# Side-chain edits to a minibinder against a Brocadiaceae transposase domain

A phenylalanine on a β-strand was the most distinctive residue of the site, offering an aromatic surface between a serine-containing loop and an arginine. The target was the transposase IS204/IS1001/IS1096/IS1165 helix-turn-helix domain-containing protein from Candidatus Brocadiaceae, possibly a single domain of it. All structures and changes in binding described here were computed, not measured.

Target sequence: MSKTFYDSETKRARDLSSGSFRISVEFEYRRVFCKKCNAVKVETLSWLASNIRYTKRYERYIGRLCRELTIKRVVELERLSWYQVRQIEINYMHELVGRLGKITRHLR

Starting 79-residue minibinder: QNHSRYETPLKFIVTRDDPDGGPEPERELTITVKPKNPSVVEAIMDFLPELAPPPANLTRESQRRIRERFEEYVRRVEQ

Here is the predicted structure of the unmutated complex.
Amino acid sequence: MSKTFYDSETKRARDLSSGSFRISVEFEYRRVFCKKCNAVKVETLSWLASNIRYTKRYERYIGRLCRELTIKRVVELERLSWYQVRQIEINYMHELVGRLGKITRHLR
Amino acid sequence: QNHSRYETPLKFIVTRDDPDGGPEPERELTITVKPKNPSVVEAIMDFLPELAPPPANLTRESQRRIRERFEEYVRRVEQ
Repeated sequence: MSKTFYDSETKRARDLSSGSFRISVEFEYRRVFCKKCNAVKVETLSWLASNIRYTKRYERYIGRLCRELTIKRVVELERLSWYQVRQIEINYMHELVGRLGKITRHLR
Repeated sequence: QNHSRYETPLKFIVTRDDPDGGPEPERELTITVKPKNPSVVEAIMDFLPELAPPPANLTRESQRRIRERFEEYVRRVEQ
């Protein structure tokens, strides 16, 4: 299987905080040309959410907060925009509904 | 598709979450690692929240101590 480097950009994803300190991960977001697929593909990172502004664990944390707090309160606590929190909440709820649907489908 | 990468340097940026902020050199600590495999990345990320910095600012001394603890941890995980 032959792949060649296509390009990269430096990106930053927000991760879980440590007390009063915010933690971010800066990484290279790379694309490669896959000769087998005859297409440009993005190299995946197991810890990165589909919205590359966040790590998977940070999105899950925000989703859990949204189950107990209003979006406005999460915005204040985490210093995110309302739109950012809403999008994380929507993604989190879609994932939960998907898992519940799979469980219900197998209850026979 | 399953195009994964784990040998590229990662830079962890630790910033004081204070709207008033302190001096620029004491607001941000940067730690760069070159993880050998995906399990090392997850181990590092699990350790970072446990690097509870002092309640005070990120002073030069506290930054040095945090960096030393982090580098020691990485060496142990990668053995």

In the starting model, the binder's first strand paired with the target backbone at R22, S24 and E26. Binder V14, R16 and L58 surrounded target F21, and the first helix lay across target I23, W47 and R57. Each candidate was made from and compared with the parent sequence, the best design at that point. Edits always refer to the binder and were carried forward only where stated.

## The paired strand and the adjoining helix

Grafting T8Q+P49R onto the starting sequence greatly improved its predicted grip on the target. Q8 kept threonine's contact with target E28 and added a hydrogen bond to that residue's backbone. At position 49, proline had offered only a backbone hydrogen bond to target S18. Arginine retained it, lay against target L16 and I23, and bonded to the S17 backbone, despite the nearby positive charge of target R57. Longer side chains plausibly reached unused backbone groups, although neither edit was tested alone. Both were carried forward.

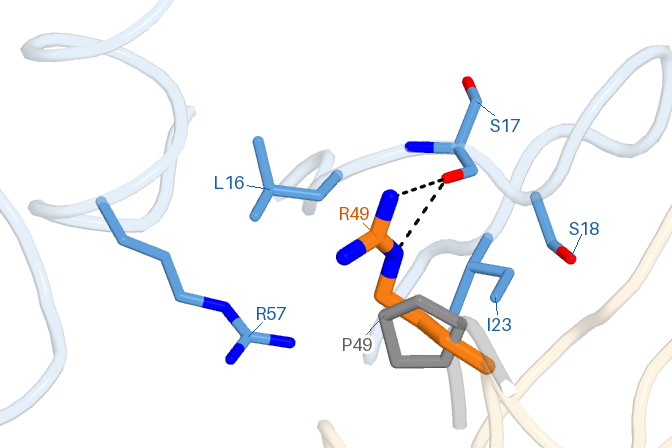
P49R with target L16, S17, S18, I23 and R57, showing the old side chain in gray, the new one in orange and target residues in blue. Throughout, dashed lines are the polar contacts of just the one model drawn; some don't hold up in repeat predictions, and the text doesn't count them.

V14P was predicted to bind far more loosely than the parent sequence. Valine had touched target F21 and I23, whereas the variant could not be placed reliably. Proline lacks an amide hydrogen and restricts the backbone, so it probably distorted the pairing strand.

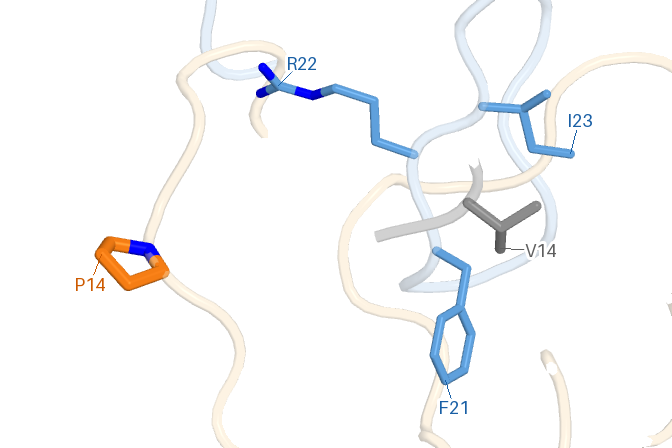
V14P laid onto the parent pose, with target F21, R22 and I23.

The Q1Y+K11D+D46E+L58I variant's modelled engagement faded sharply. In the parent, Q1 had grazed target K36, K11 had paired with target E26, D46 had formed a salt bridge with target R57, and L58 had touched target F21. No dependable pose emerged for the variant. Repulsion between D11 and target E26 was one possible cause.

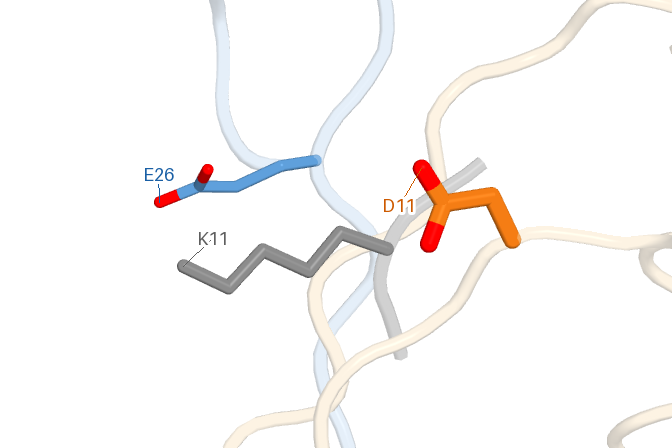
K11D laid onto the parent pose, with target E26.

With L48S in place, the binder roughly matched the parent sequence in predicted binding. Serine gave up most of leucine's contact with target I23, and binder R49 lost its bond to target S18. Meanwhile, binder M45 gained a backbone hydrogen bond to target R57 and binder A52 reached target F21, which may have compensated.

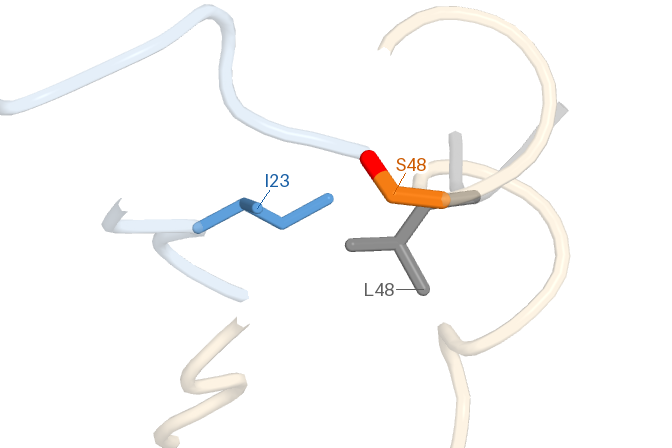
L48S beside target I23.

Grafting Q8H+L58I onto the parent sequence loosened its predicted grip. Histidine rested against target R30, abandoning glutamine's contact and hydrogen bond with target E28, while isoleucine still touched target F21. This suggested position 8 as the cause, although contacts with target S18 and S24 also lapsed elsewhere.

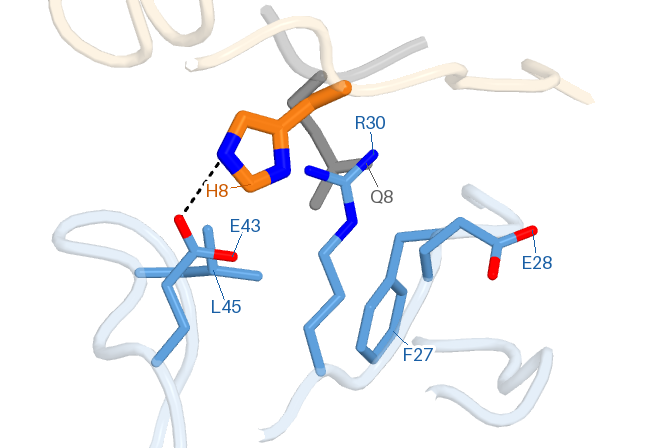
Q8H with target F27, E28, R30, E43 and L45.

K11A+I13K+V41I+L58P gave a binder computed to be far looser. A11 kept the backbone pairing but no longer lay against target E26. K13 formed a salt bridge with that glutamate, yet put a positive charge beside target R12, where isoleucine had been neutral. I41 still met target W47, whereas P58 lost target F21. The new salt bridge apparently could not offset the combined costs.

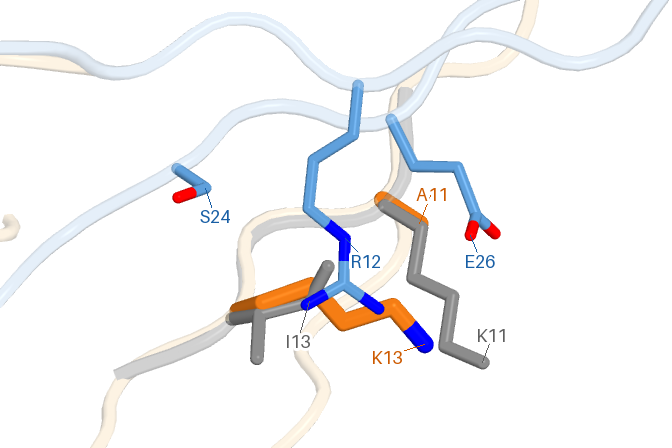
I13K+K11A with target R12, S24 and E26.

The P9K+V14I+A52L+L58K variant's predicted engagement faded. K9 only skimmed target E26, F27 and E28, where proline had rested on target E28. I14 kept target F21 but lost I23, and L52 exchanged a backbone hydrogen bond to target S18 for contact with S18 and I23. K58 remained against target F21. A poorer fit along the strand may have contributed, but no edit was isolated.

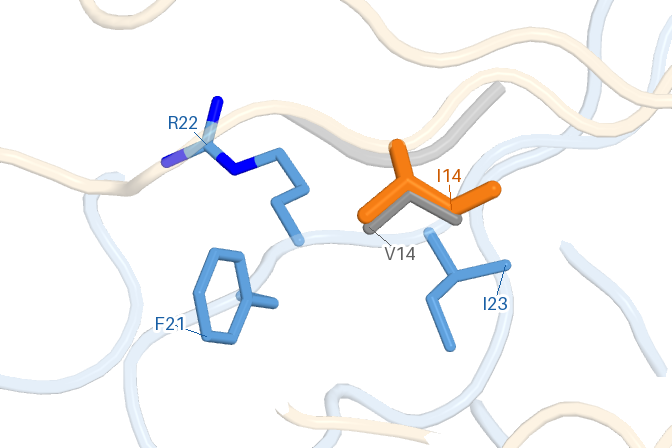
V14I with target F21, R22 and I23.

With Y6F in place, the binder was predicted to perform about as well as the parent sequence. Tyrosine had only brushed target K3, R30 and E43, and phenylalanine bonded to target R30 through its backbone. The hydroxyl therefore seemed dispensable.

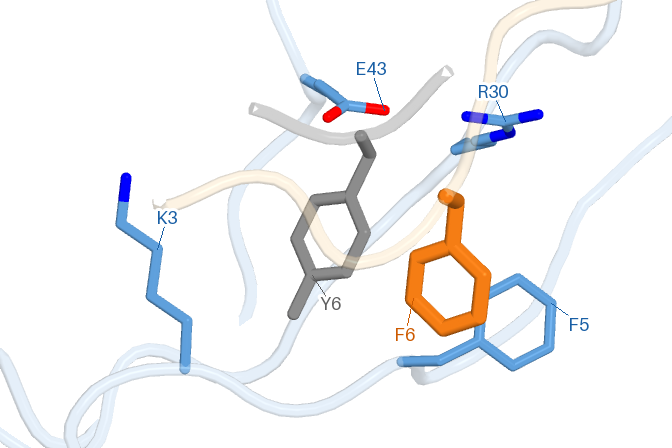
Y6F with target K3, F5, R30 and E43.

Grafting K11L+F12Q+I13L+V41T onto the parent sequence greatly loosened its modelled grip. The binder adopted a different pose, in which L11 and Q12 had no stable target contact and L13 merely grazed target F21. Only T41 kept its partner, target W47. Together, the edits appeared to undo the strand's alignment with target S24, V25 and E26.

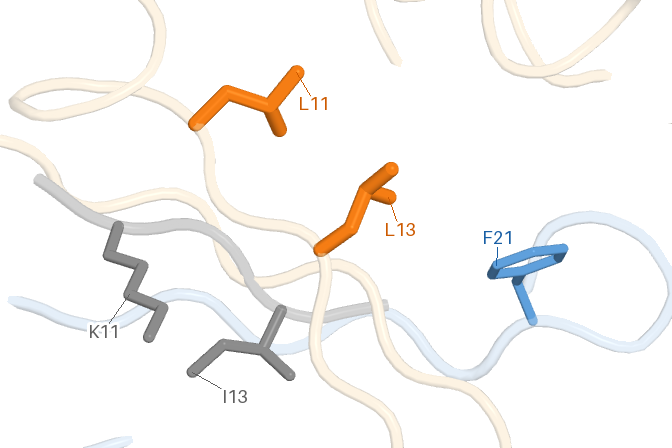
I13L+K11L near target F21, with the old binder laid onto the new pose.

## The loops around target F21 and R22

D17L was predicted to bind more loosely than the parent sequence. Leucine preserved the backbone pairing with target S20 and the contact with R22, but could not reproduce aspartate's salt bridges to target R22 and R79. Leaving those arginines without a replacement partner probably outweighed the contacts gained by binder H3 and R5.

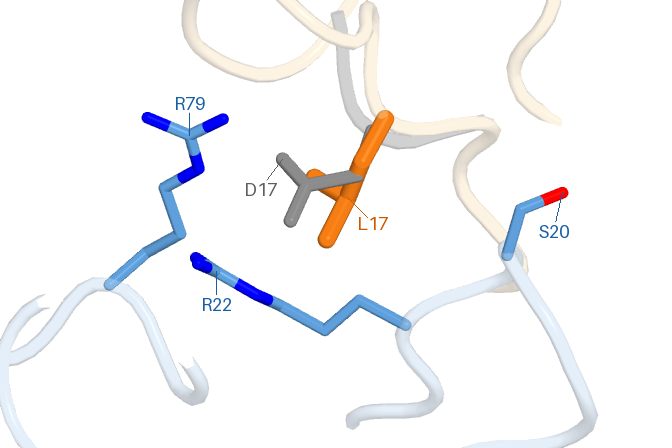
D17L with target S20, R22 and R79.

The A52M variant's predicted engagement intensified. Alanine had made a backbone hydrogen bond to target S18, whereas methionine settled against both S18 and F21. Its long, flexible, nonpolar side chain probably covered more of the aromatic ring, which leucine in the earlier combination had not contacted. A52M was carried forward.

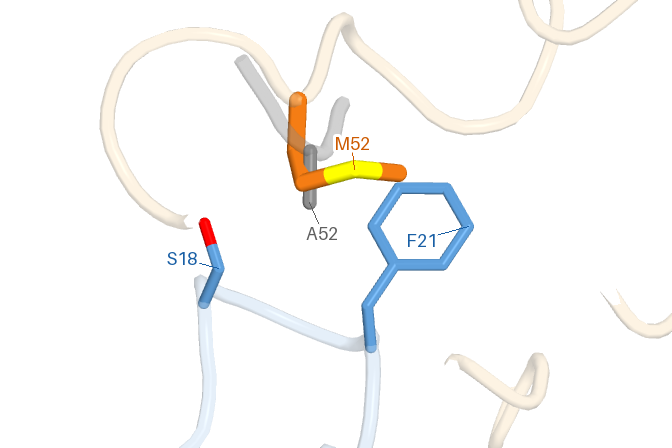
A52M with target S18 and F21.

With K11R+D17K+L48F+P55V in place, the binder outperformed the parent sequence in predicted binding. R11 added a salt bridge to target E26. K17 surrendered aspartate's salt bridges but hydrogen-bonded to the backbone of target G19. In contrast to D17L, the arginines found other partners: binder E24 paired with target R22, and the backbones of binder G21 and G22 bonded to target R79. F48 stayed on target I23, and V55 kept target F21 while adding a backbone hydrogen bond to S20. The gain could not be assigned to one edit, and all four were carried forward.

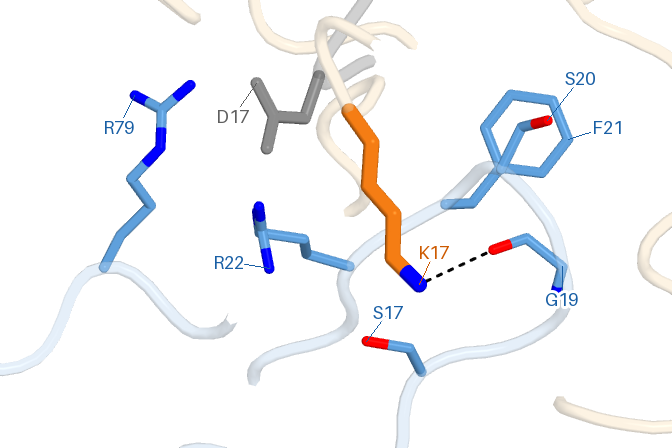
D17K with target S17, G19, S20, F21, R22 and R79.

## The charged borders and the helix face

Grafting P9F+R11M+F48V+A56Y onto the parent sequence greatly weakened its predicted grip. M11 kept the backbone pairing but lost the salt bridge to target E26. F9 and V48 retained their partners, target E28 and I23, and Y56 leaned on target S20, which alanine had hardly reached. Binder G21 and E24 also lost their bonds to target R79 and R22, respectively, so depleted polar contacts offered a plausible explanation.

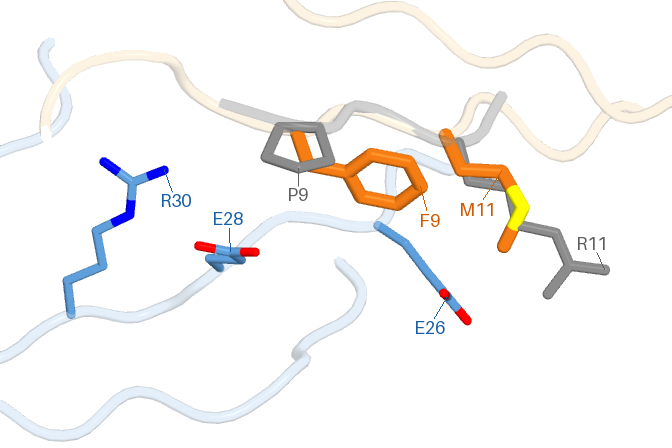
R11M+P9F with target E26, E28 and R30.

S4Y+R16Y+E28F+L58R yielded a binder expected to be looser. Y4 made new contacts with target V32 and E43, and binder Y16 and F28 stayed against target F21, but R58 left that ring. Bonds to target G19, R22 and R79 also lapsed elsewhere. The added aromatic surface apparently did not repay these losses.

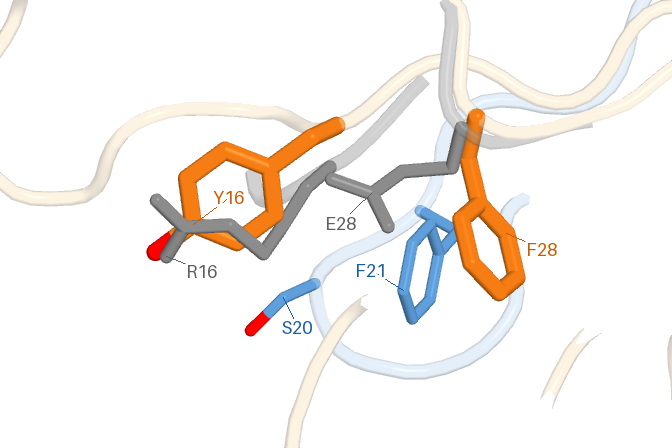
R16Y+E28F with target S20 and F21.

The I13Y+R49G variant's computed engagement declined. Tyrosine preserved the strand pairing and added a hydrogen bond to target R12. Glycine kept the backbone bond to target S18 but lost arginine's contacts with L16 and S17, and the binder's G21–E24 loop lost contacts with target R22 and R79. Removal of the R49 side chain was a reasonable, though unisolated, explanation.

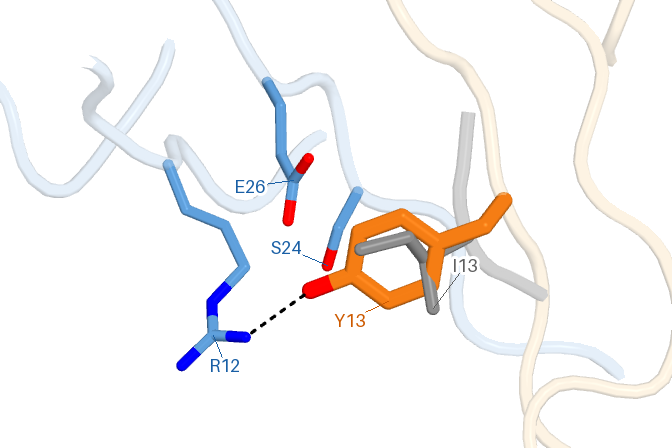
I13Y with target R12, S24 and E26.

With K17Y+D46N+F48Y+V55I in place, the binder fell far below the parent sequence in predicted binding. Y17 lay against target R22 and R79 without lysine's bond to G19. N46 reduced the salt bridge with target R57 to a hydrogen bond, and I55 lost target S20 and scarcely reached F21. Binder E24 also lost its salt bridge to target R22. These losses probably outweighed a new hydrogen bond from Y48 to target D15.

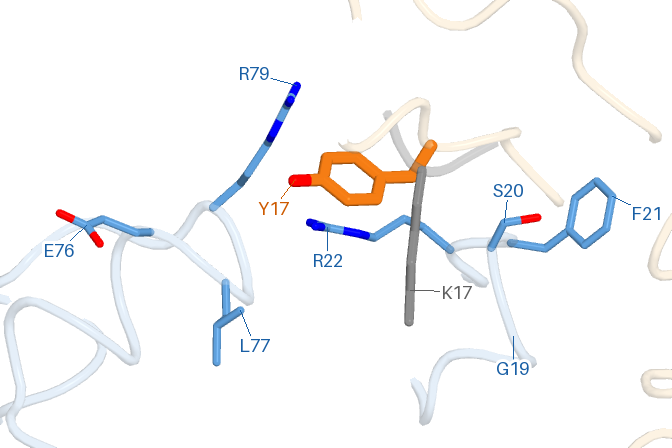
K17Y with target G19, S20, F21, R22 and R79.

Grafting R11I+M45S onto the parent sequence greatly loosened its expected grip. I11 lost the salt bridge to target E26. S45 hydrogen-bonded to target D15 and R57 but no longer covered W47 and T55 as methionine had. Such bonds compete with water and may have been a poor exchange for nonpolar burial, although either edit could have dominated.

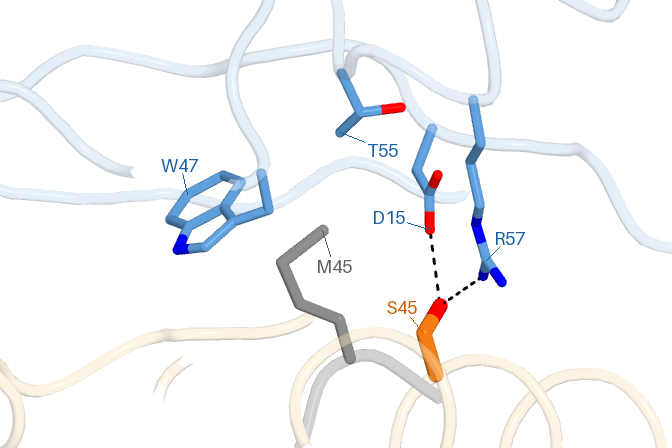
M45S with target D15, W47, T55 and R57.

## The interface as a whole

The best design carried T8Q+K11R+D17K+L48F+P49R+A52M+P55V and was predicted to bind far better than the starting design.

Final sequence: QNHSRYEQPLRFIVTRKDPDGGPEPERELTITVKPKNPSVVEAIMDFFRELMPPVANLTRESQRRIRERFEEYVRRVEQ

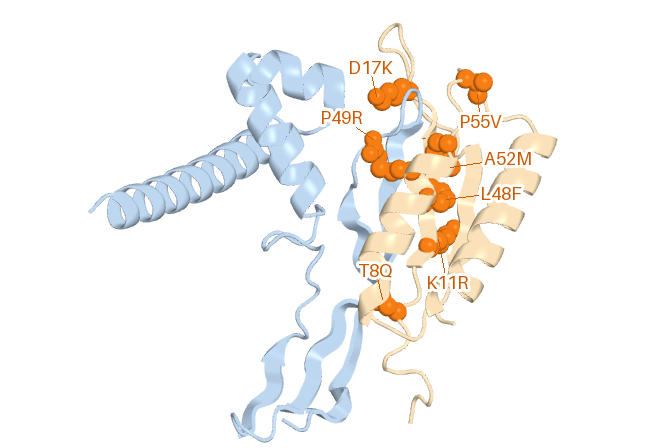
The final complex, with the target in pale blue, the binder in pale orange and side chains that differ from the start as orange spheres.

The predictions favored an intact binder strand paired with target R22, S24 and E26, with nonpolar side chains at binder positions 10 and 12–14 and a positive one at 11, facing target E26. They favored nonpolar cover for target F21 from binder positions 14, 52, 55 and 58, with A52M the only improvement isolated to one edit. Glutamine at 8 and arginine at 49, both reaching the target backbone, were favored as a pair. Combined edits also pointed to keeping binder M45 against target W47 and binder D46 against target R57. Target R22 and R79 appeared to need an acidic partner, whether at binder position 17 or 24.

Phenylalanine at binder position 6 and serine at 48 were tolerated without predicted gain. The predictions disfavored proline at 14 and removal of the acid at 17 without compensation. Less certainly, because the edits came in groups, they disfavored neutral or acidic residues at 11, lysine at 13 beside target R12, small residues at 45 or 49, and replacement of L58.